Interviewer: The starting design is an antibody Fv against a DUF3836 domain-containing protein from Bacteroidota.

The target sequence is: MRVSIIIALLSIIYVQTASAQKVYSTDRQYQADVKVFVVDHEYQADLIVYKTDKDYRAKKSENKGIWFFTTKEYQADKKVFFVDHEYQADLKVYFTDKEYRAGWKKNDKKPLMY

The starting Fv is: VH: EVQLVQSGPELKKPGASVKVSCKASGYTFTHHSMNWVRQAPGQGLEWMGWIINIIGKPTYADDFKGRFVFSLDTSVSTAYLQISSLKAEDTAVYYCERVGTIRNWGQGTLVTVSS VL: DIQVTQSPSSLSASVGDRVTITCITSTDIGNNLNWYQQKPGKVPKLLISGASRLEPGVPSRFSGSGSGTDFTLTISSLQPEDVATYYCLQNGAYPYTFGQGTKVEIK

A model of the two together, with the target as the first chain:
């Protein structure tokens, strides 16, 4: 019974966690789907992003601010171009180390990542 | 209170190597990218390239491909510029610059290359 | 690489004068041009981003204009503390390139 409850809880946790989008960082702006600037504070961001290094998190793409960076362009759901100034960006991002903080702050910008 | 503190001046002979450090504080080091800028004595500014810290990916201007290497040590929140096979024309002040809503500069590191 | 030609190389003007510095790029970069100020012995400071956006804390006598290939930094009334070298930087394409600088002095 307790072992079954633990397995079920782990399964529920796994199902409840958002799947990552596969993102490729391109060096060429014309190849990018989105230009991204990283802001200093969460309140400035359109999207709070948690970066995962685990490729198995990216089996099903969900637009919820969980990103897995790919090494090859053809593997990606979205291609981003990091810009060095805010005025250049389509999307302002703040990276978080806490997955539960990830998510959209500006819902009108959400289509940029679908 | 973002701060970038660079290593001290270096005096080197041609053919040697140097590693300039840029220690960051006051923000999450891995989340913000870093520019490197060179200024030879009495000369203008020169963009050398940048490193995208979140993925550890450097991009170099053409004149800086080869002997110049950007790297990160995230355990000590430090960016590095390594220059190998030093030449006299590498004599310059080297700056790191944090990319963000507010721009922050290191104080610069003078590298002098002379016989 | 995108060539950035900055003019003049140097200028000398009186306090209160209007000063104009020009940058011309070899290709259309939209509004992806920035202006930096470097006072003697100091690190560079960003004044204007995106051709015309005045950065926080920068005096309103500074302004930027232009788009495409032709860009201008204007100091409407030169002050003694504006003695510096001014650089434009194109960030429209890698590698980013600085203009060669304009040294501004007081007569």
């Amino acid at each position: 019974m307790r072992v079954s409850i633990i397995i079920a809880l782990l399964s529920i946790i796994y199902v409840q966690t958002a799947s990552a989008q596969k993102v490729y960082s391109t060096d060429r702006q014309y190849q990018a789907d989105v230009k991204v600037f990283v802001v200093d504070h969460e309140y400035q961001a359109d999207l709070i992003v948690y970066k995962t290094d685990k490729d198995y998190r990216a089996k099903k793409s969900e637009n919820k601010g969980i990103w897995f960076f790919t090494t090859k362009e053809y593997q990606a759901d979205k291609k981003v171009f990091f810009v060095d100034h805010e005025y250049q960006a389509d999307l302002k991002v703040y990276f978080t180390d806490k997955e539960y903080r990830a998510g959209w702050k500006k819902n009108d910008k959400k289509p940029l990542m679908y | 209170e973002v701060q970038l503190v660079q290593s001290g001046p270096e005096l080197k002979k041609p053919g040697a190597s140097v590693k300039v450090s840029c220690k960051a504080s006051g923000y999450t080091f891995t989340h913000h990218s870093m520019n490197w800028v060179r200024q030879a004595p009495g000369q203008g500014l020169e963009w050398m390239g940048w490193i995208i810290n979140i993925i550890g990916k450097p991009t170099y201007a053409d004149d800086f491909k080869g002997r110049f290497v950007f790297s990160l040590d995230t355990s000590v929140s430090t960016a590095y510029l390594q220059i190998s096979s030093l030449k006299a024309e590498d004599t310059a002040v080297y700056y790191c610059e944090r990319v963000g809503t507010i721009r922050n500069w290191g104080q610069g590191t003078l590298v002098t290359v002379s016989s | 690489d995108i060539q950035v030609t900055q003019s003049p190389s140097s200028l000398s003007a009186s306090v209160g004068d209007r000063v104009t510095i020009t940058c011309i790029t070899s290709t259309d970069i939209g509004n992806n041009l920035n202006w930096y100020q470097q006072k003697p012995g100091k690190v560079p400071k960003l004044l204007i981003s995106g051709a015309s956006r005045l950065e926080p804390g920068v005096p309103s006598r500074f302004s930027g204009s232009g788009s495409g290939t032709d860009f201008t930094l204007t100091i409407s009334s030169l002050q003694p503390e504006d003695v510096a070298t001014y650089y434009c930087l194109q960030n429209g394409a890698y590698p980013y390139t600085f203009g060669q600088g304009t040294k501004v002095e007081i007569k």

How does it sit?

Designer: Structures and binding outcomes here are all computed, not measured. Numbering is sequential along each chain, with H: for heavy, L: for light and no prefix for the target. CDR-H3 forms salt bridges from H:R98 to D40 and H:R103 to D84. CDR-H1 and CDR-H2 cover F95, F82 and F69, while the light chain hydrogen-bonds to Y87 and Q88.

Interviewer: What happens with H:R98Y, H:G100M and H:R103N?

Designer: This candidate comes out far behind in the prediction. Neutral side chains replace both CDR-H3 arginines, removing the salt bridges to D40 and D84. The methionine only grazes the target, so it probably offers little compensation.

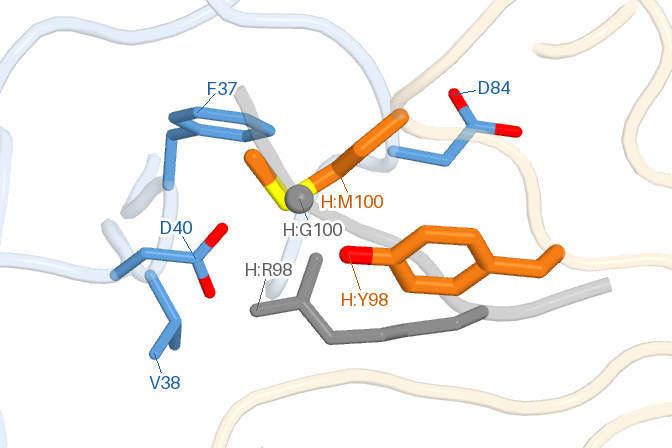
H:G100M and H:R98Y near F37, V38, D40 and D84, with old side chains gray, new ones orange and target residues blue. Dashes in these pictures mark polar contacts in a single prediction; only those that persist from model to model count as bonds in the text.

Interviewer: And H:I52Y, H:I55W and L:Y96K?

Designer: Together they are predicted to be very damaging. L:K96 gains a salt bridge to D84, and H:Y52 still meets F82. But H:W55 trades F69 for S25, and H:K57 loses its bonds to S25 and D27, suggesting that the larger rings disturb CDR-H2.

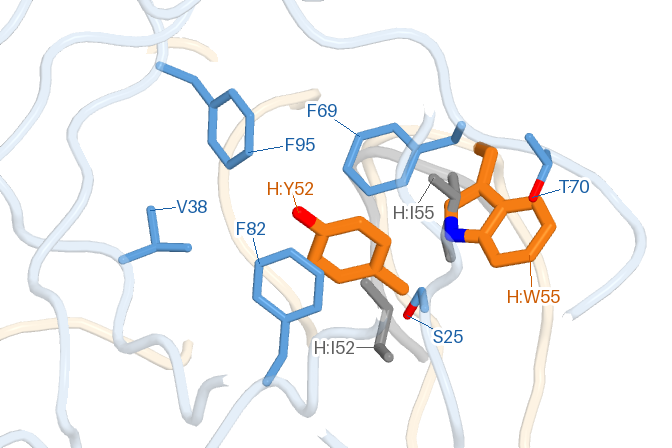
H:I55W and H:I52Y beside S25, F69 and F82.

Interviewer: How about H:G100Q, L:G50S and L:N91F?

Designer: The prediction puts them well behind. H:Q100 and L:S50 add contacts, but in CDR-L3, L:N91's hydrogen bonds to D84, Y87 and Q88 give way to packing against H85 and Q88. A phenyl ring cannot replace an amide's bonds, which may explain part of the drop.

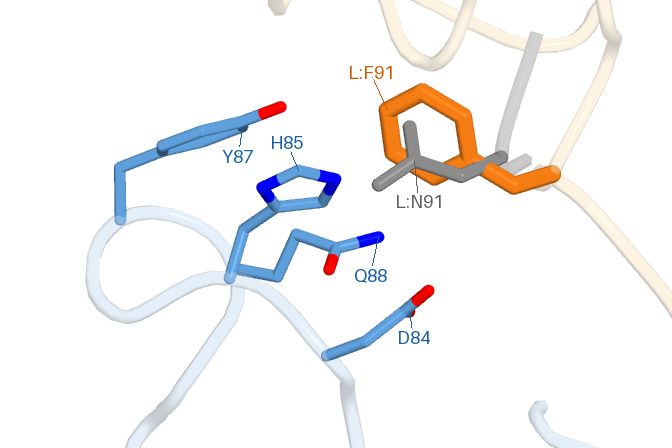
L:N91F among D84, H85, Y87 and Q88.

Interviewer: What of H:H32F, H:I102E and L:G92N?

Designer: They come out ahead in the prediction and become the parent sequence. In CDR-H1, H:F32 adds V39 to the histidine's contacts with V38 and D40, plausibly suiting those greasy valines. H:E102 keeps a backbone bond to D40 despite their like charges, and L:N92 only brushes Q29. No swap can be credited individually.

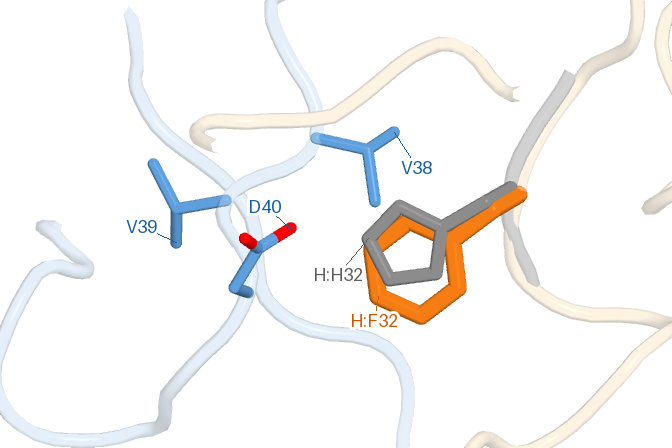
H:H32F against V38, V39 and D40.

Interviewer: Now H:G100R, L:L33I and L:S49G?

Designer: These are predicted to be very harmful. H:R100 makes a salt bridge to D40, but neighboring H:T101 loses its packing there and its bonds to Q44 and the D40 backbone. The arginine may be displacing it. L:G49 also gives up the serine's contact with Y87.

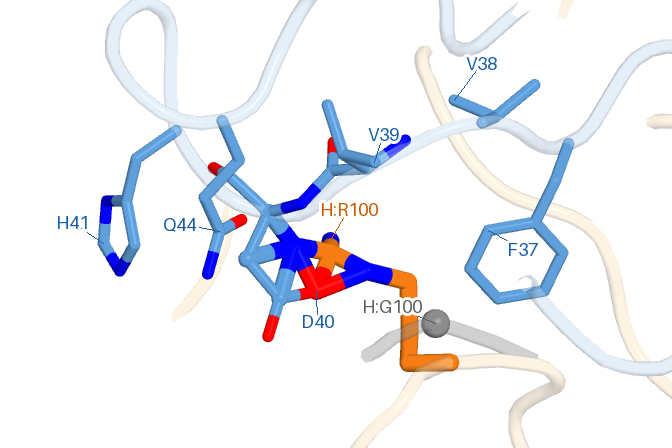
H:G100R near F37, D40 and Q44.

Interviewer: What about H:E102D, L:S49T and L:Y96F?

Designer: That candidate falls far behind in the prediction. H:D102 loses the backbone bond to D40, the framework residue L:T49 meets H41 instead of Y87, and L:F96 leaves D84. Chemically modest swaps thus seem to shift several contacts at once.

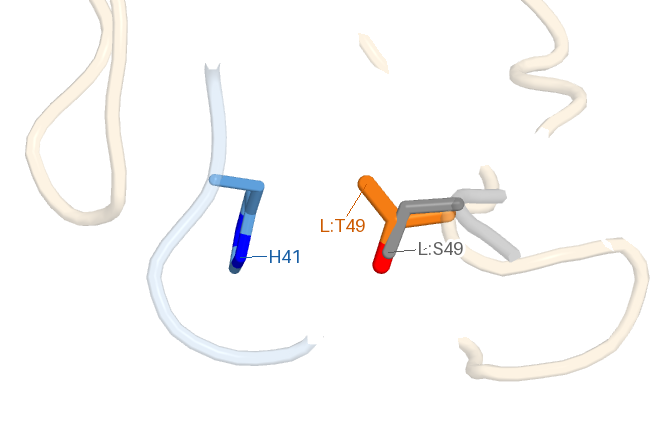
L:S49T near H41, with the old binder overlaid on the new pose.

Interviewer: And H:H31Y, H:S33P and L:Y94L?

Designer: The combination is predicted to be advantageous, and it becomes the parent sequence. H:Y31 still lies against F95 and T96, but bonds to the backbone of D97, where histidine bonded to its side chain and F95's backbone. L:L94 keeps D27 and F81. H:P33 makes no lasting contact, though it might stiffen CDR-H1. Elsewhere H:W50 gains V83 and H:T59 gains D27, so the credit is hard to assign.

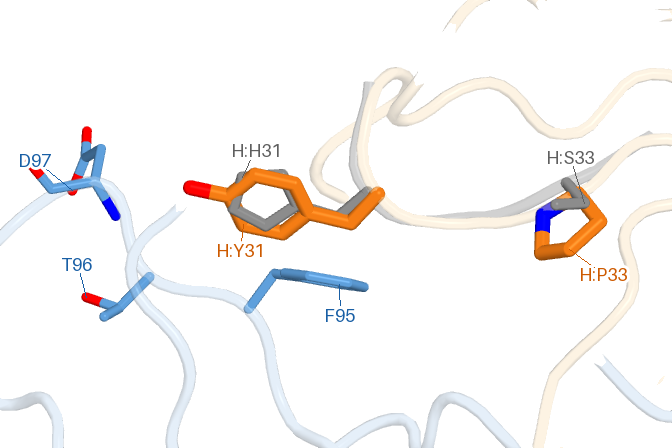
H:H31Y and H:S33P near F95, T96 and D97.

Interviewer: How do H:Y31G, H:I52T and L:L89F fare?

Designer: They come out behind in the prediction. Without a side chain, H:G31 hardly reaches F95 and loses T96 and D97, a likely cost. H:T52 still touches F82, and position L:89 remains marginal to D84.

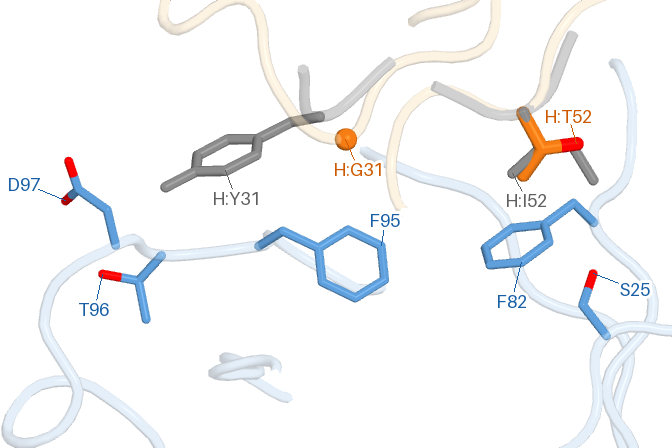
H:Y31G and H:I52T near F82, F95, T96 and D97.

Interviewer: What about H:Y31L, H:I54V and L:G50F?

Designer: This set is predicted to be harmful. H:L31 retains only F95, and the shorter H:V54 stops packing against K51, though their backbone bond survives. L:F50 leans on Y87 and Q88, but Y87 loses its hydrogen bonds to L:G50, L:N34 and L:N91, perhaps through crowding.

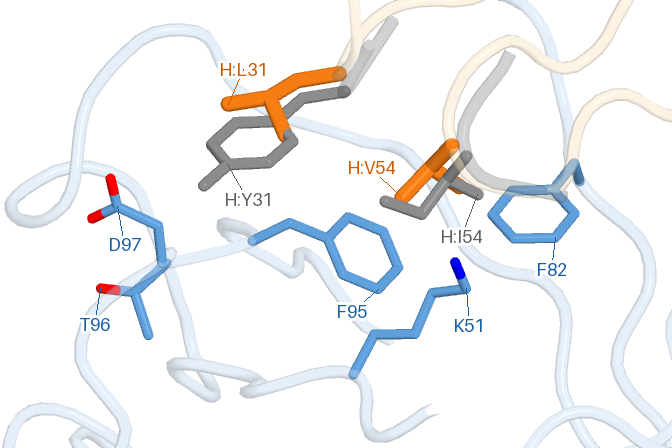
H:I54V and H:Y31L near K51, F95, T96 and D97.

Interviewer: And H:I55K, H:V99F and H:R103S?

Designer: The prediction leaves them far behind, with no reliable placement on the target. The swaps put a charge where isoleucine met F69, add bulk beside D84 and remove the arginine paired with D84. Any could matter, but the new contacts are unknown.

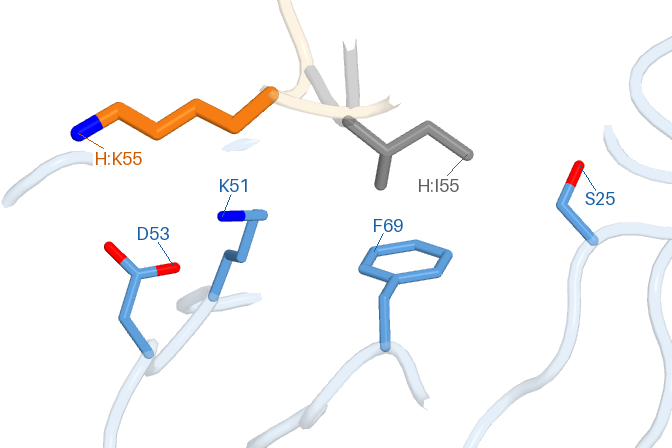
H:I55K near K51, D53 and F69.

Interviewer: What do H:K57I, L:L89F and L:N92D do?

Designer: They are predicted to be damaging, and the pose changes. Isoleucine cannot reproduce H:K57's salt bridge to D27 or its bond to the S25 backbone, and touches T71 instead. L:D92 gains a backbone bond to R28, apparently too little to compensate, while L:F89 has no stable contact.

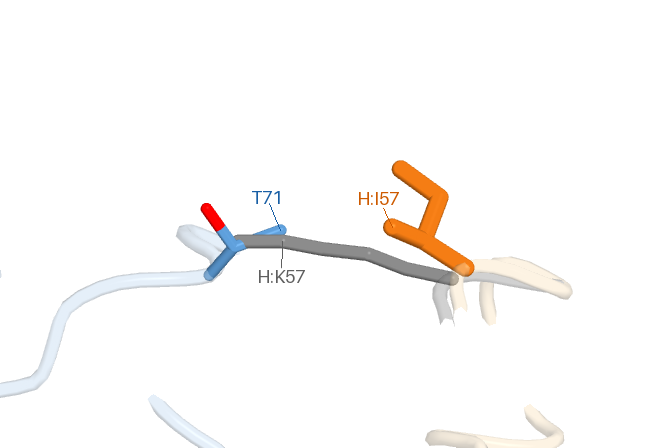
H:K57I near T71, with the old binder overlaid on the new pose.

Interviewer: How about H:W50L, H:G100K and L:R53L?

Designer: They trail badly in the prediction, and the complex is too uncertain to read. Leucine replaces the broad ring covering F82 and V83, while lysine fills a glycine position that may have little room. L:R53 was only skimming Y87.

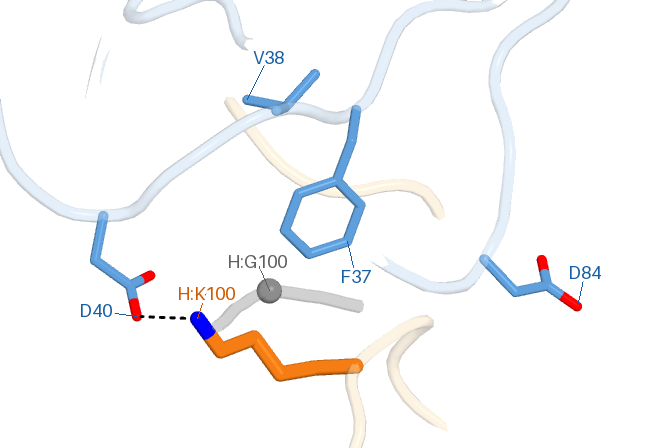
H:G100K near F37, V38, D40 and D84.

Interviewer: And H:R98L, H:V99H and L:L94W?

Designer: These are predicted to be highly damaging, with no trustworthy pose. Leucine removes the charge facing D40, and rings replace the smaller side chains against D84 and F81. Lost charge pairing and crowding are both possible causes.

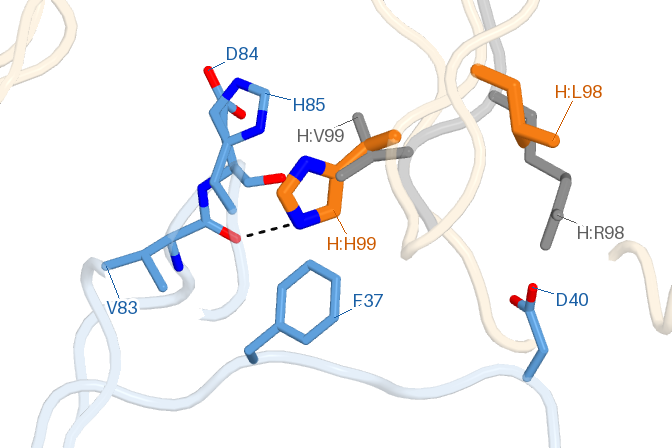
H:V99H and H:R98L near D40, D84 and H85.

Interviewer: What happens with H:Y31W, H:T101D and H:E102D?

Designer: The candidate comes out behind in the prediction. H:W31 adds packing against the target's Y94 but lacks the D97 bond. H:D101 keeps Q44, yet brings negative charge close to D40 and E86, which probably repel it. H:D102 retains its backbone bond to D40 this time.

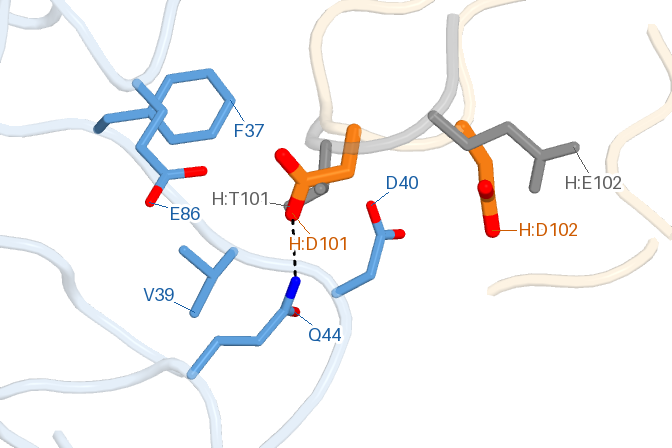
H:T101D and H:E102D near D40, Q44 and E86.

Interviewer: What of H:I52A, H:R103Y and L:N32Y?

Designer: Their predicted effect is severely harmful. H:A52 no longer reaches F82, and H:Y103 exchanges the D84 salt bridge for contacts with H85. L:Y32 bonds to K35 and rests on Y87 and Q88, but drops the Q88 hydrogen bond. H:K57 also loses D27. The new aromatic contacts seem a poor trade.

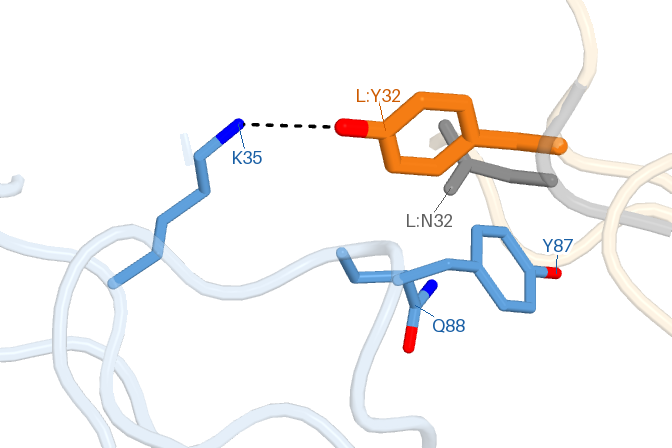
L:N32Y beside K35, Y87 and Q88.

Interviewer: And H:Y31F, H:T59D and H:R98K?

Designer: They land behind in the prediction, in a different pose. H:F31, lacking the hydroxyl, keeps F95 but exchanges T96 and D97 for V38 and F82. H:D59 leaves the acidic D27 for K72, and H:K98 pairs with D84 instead of D40. The altered charge pairing may be steering the shift.

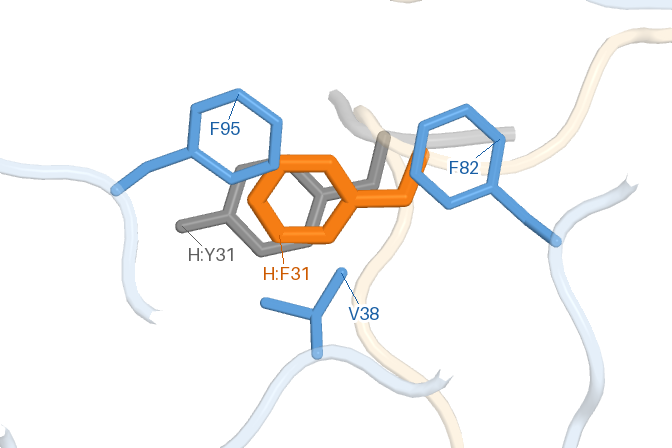
H:Y31F near V38, F82 and F95, with the old binder overlaid on the new pose.

Interviewer: Which design is best overall?

Designer: The one carrying H:H31Y, H:H32F, H:S33P, H:I102E, L:G92N and L:Y94L. It comes out ahead of the start in the prediction, with a confidently modelled interface.

Its sequence is: VH: EVQLVQSGPELKKPGASVKVSCKASGYTFTYFPMNWVRQAPGQGLEWMGWIINIIGKPTYADDFKGRFVFSLDTSVSTAYLQISSLKAEDTAVYYCERVGTERNWGQGTLVTVSS VL: DIQVTQSPSSLSASVGDRVTITCITSTDIGNNLNWYQQKPGKVPKLLISGASRLEPGVPSRFSGSGSGTDFTLTISSLQPEDVATYYCLQNNALPYTFGQGTKVEIK

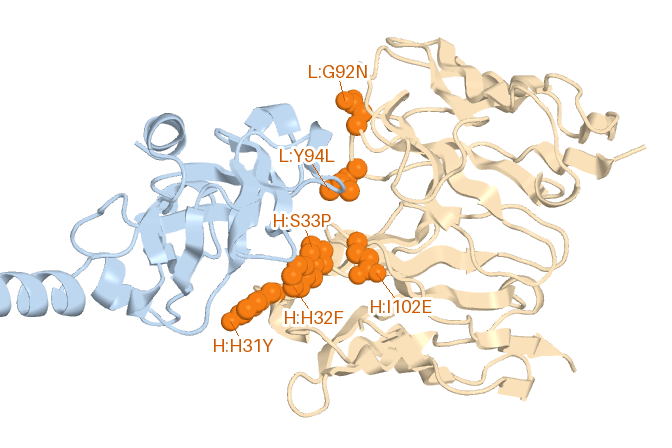
The whole final complex, with the target pale blue, the binder pale orange and the changed side chains as orange spheres.

Interviewer: What does this target want from a binder?

Designer: Swaps came in groups, so individual preferences are inferences. The predictions favor positive charges facing three aspartates: H:R98 for D40, H:R103 for D84 and H:K57 for D27. They favor tyrosine at H:31 along F95 to D97, phenylalanine at H:32 against V38 and V39, and the hydrophobic H:W50, H:I52, H:I54 and H:I55 over F82, F95 and F69. Small polar side chains suit the rest, with H:T101 at D40 and Q44, and L:N32, L:N34 and L:N91 around Y87 and Q88.

They disfavor removing those charges, placing an acid at H:101, or trading the light chain's hydrogen bonds for bulky rings. They also favor leaving glycine at H:100, since every candidate with a side chain there falls far behind.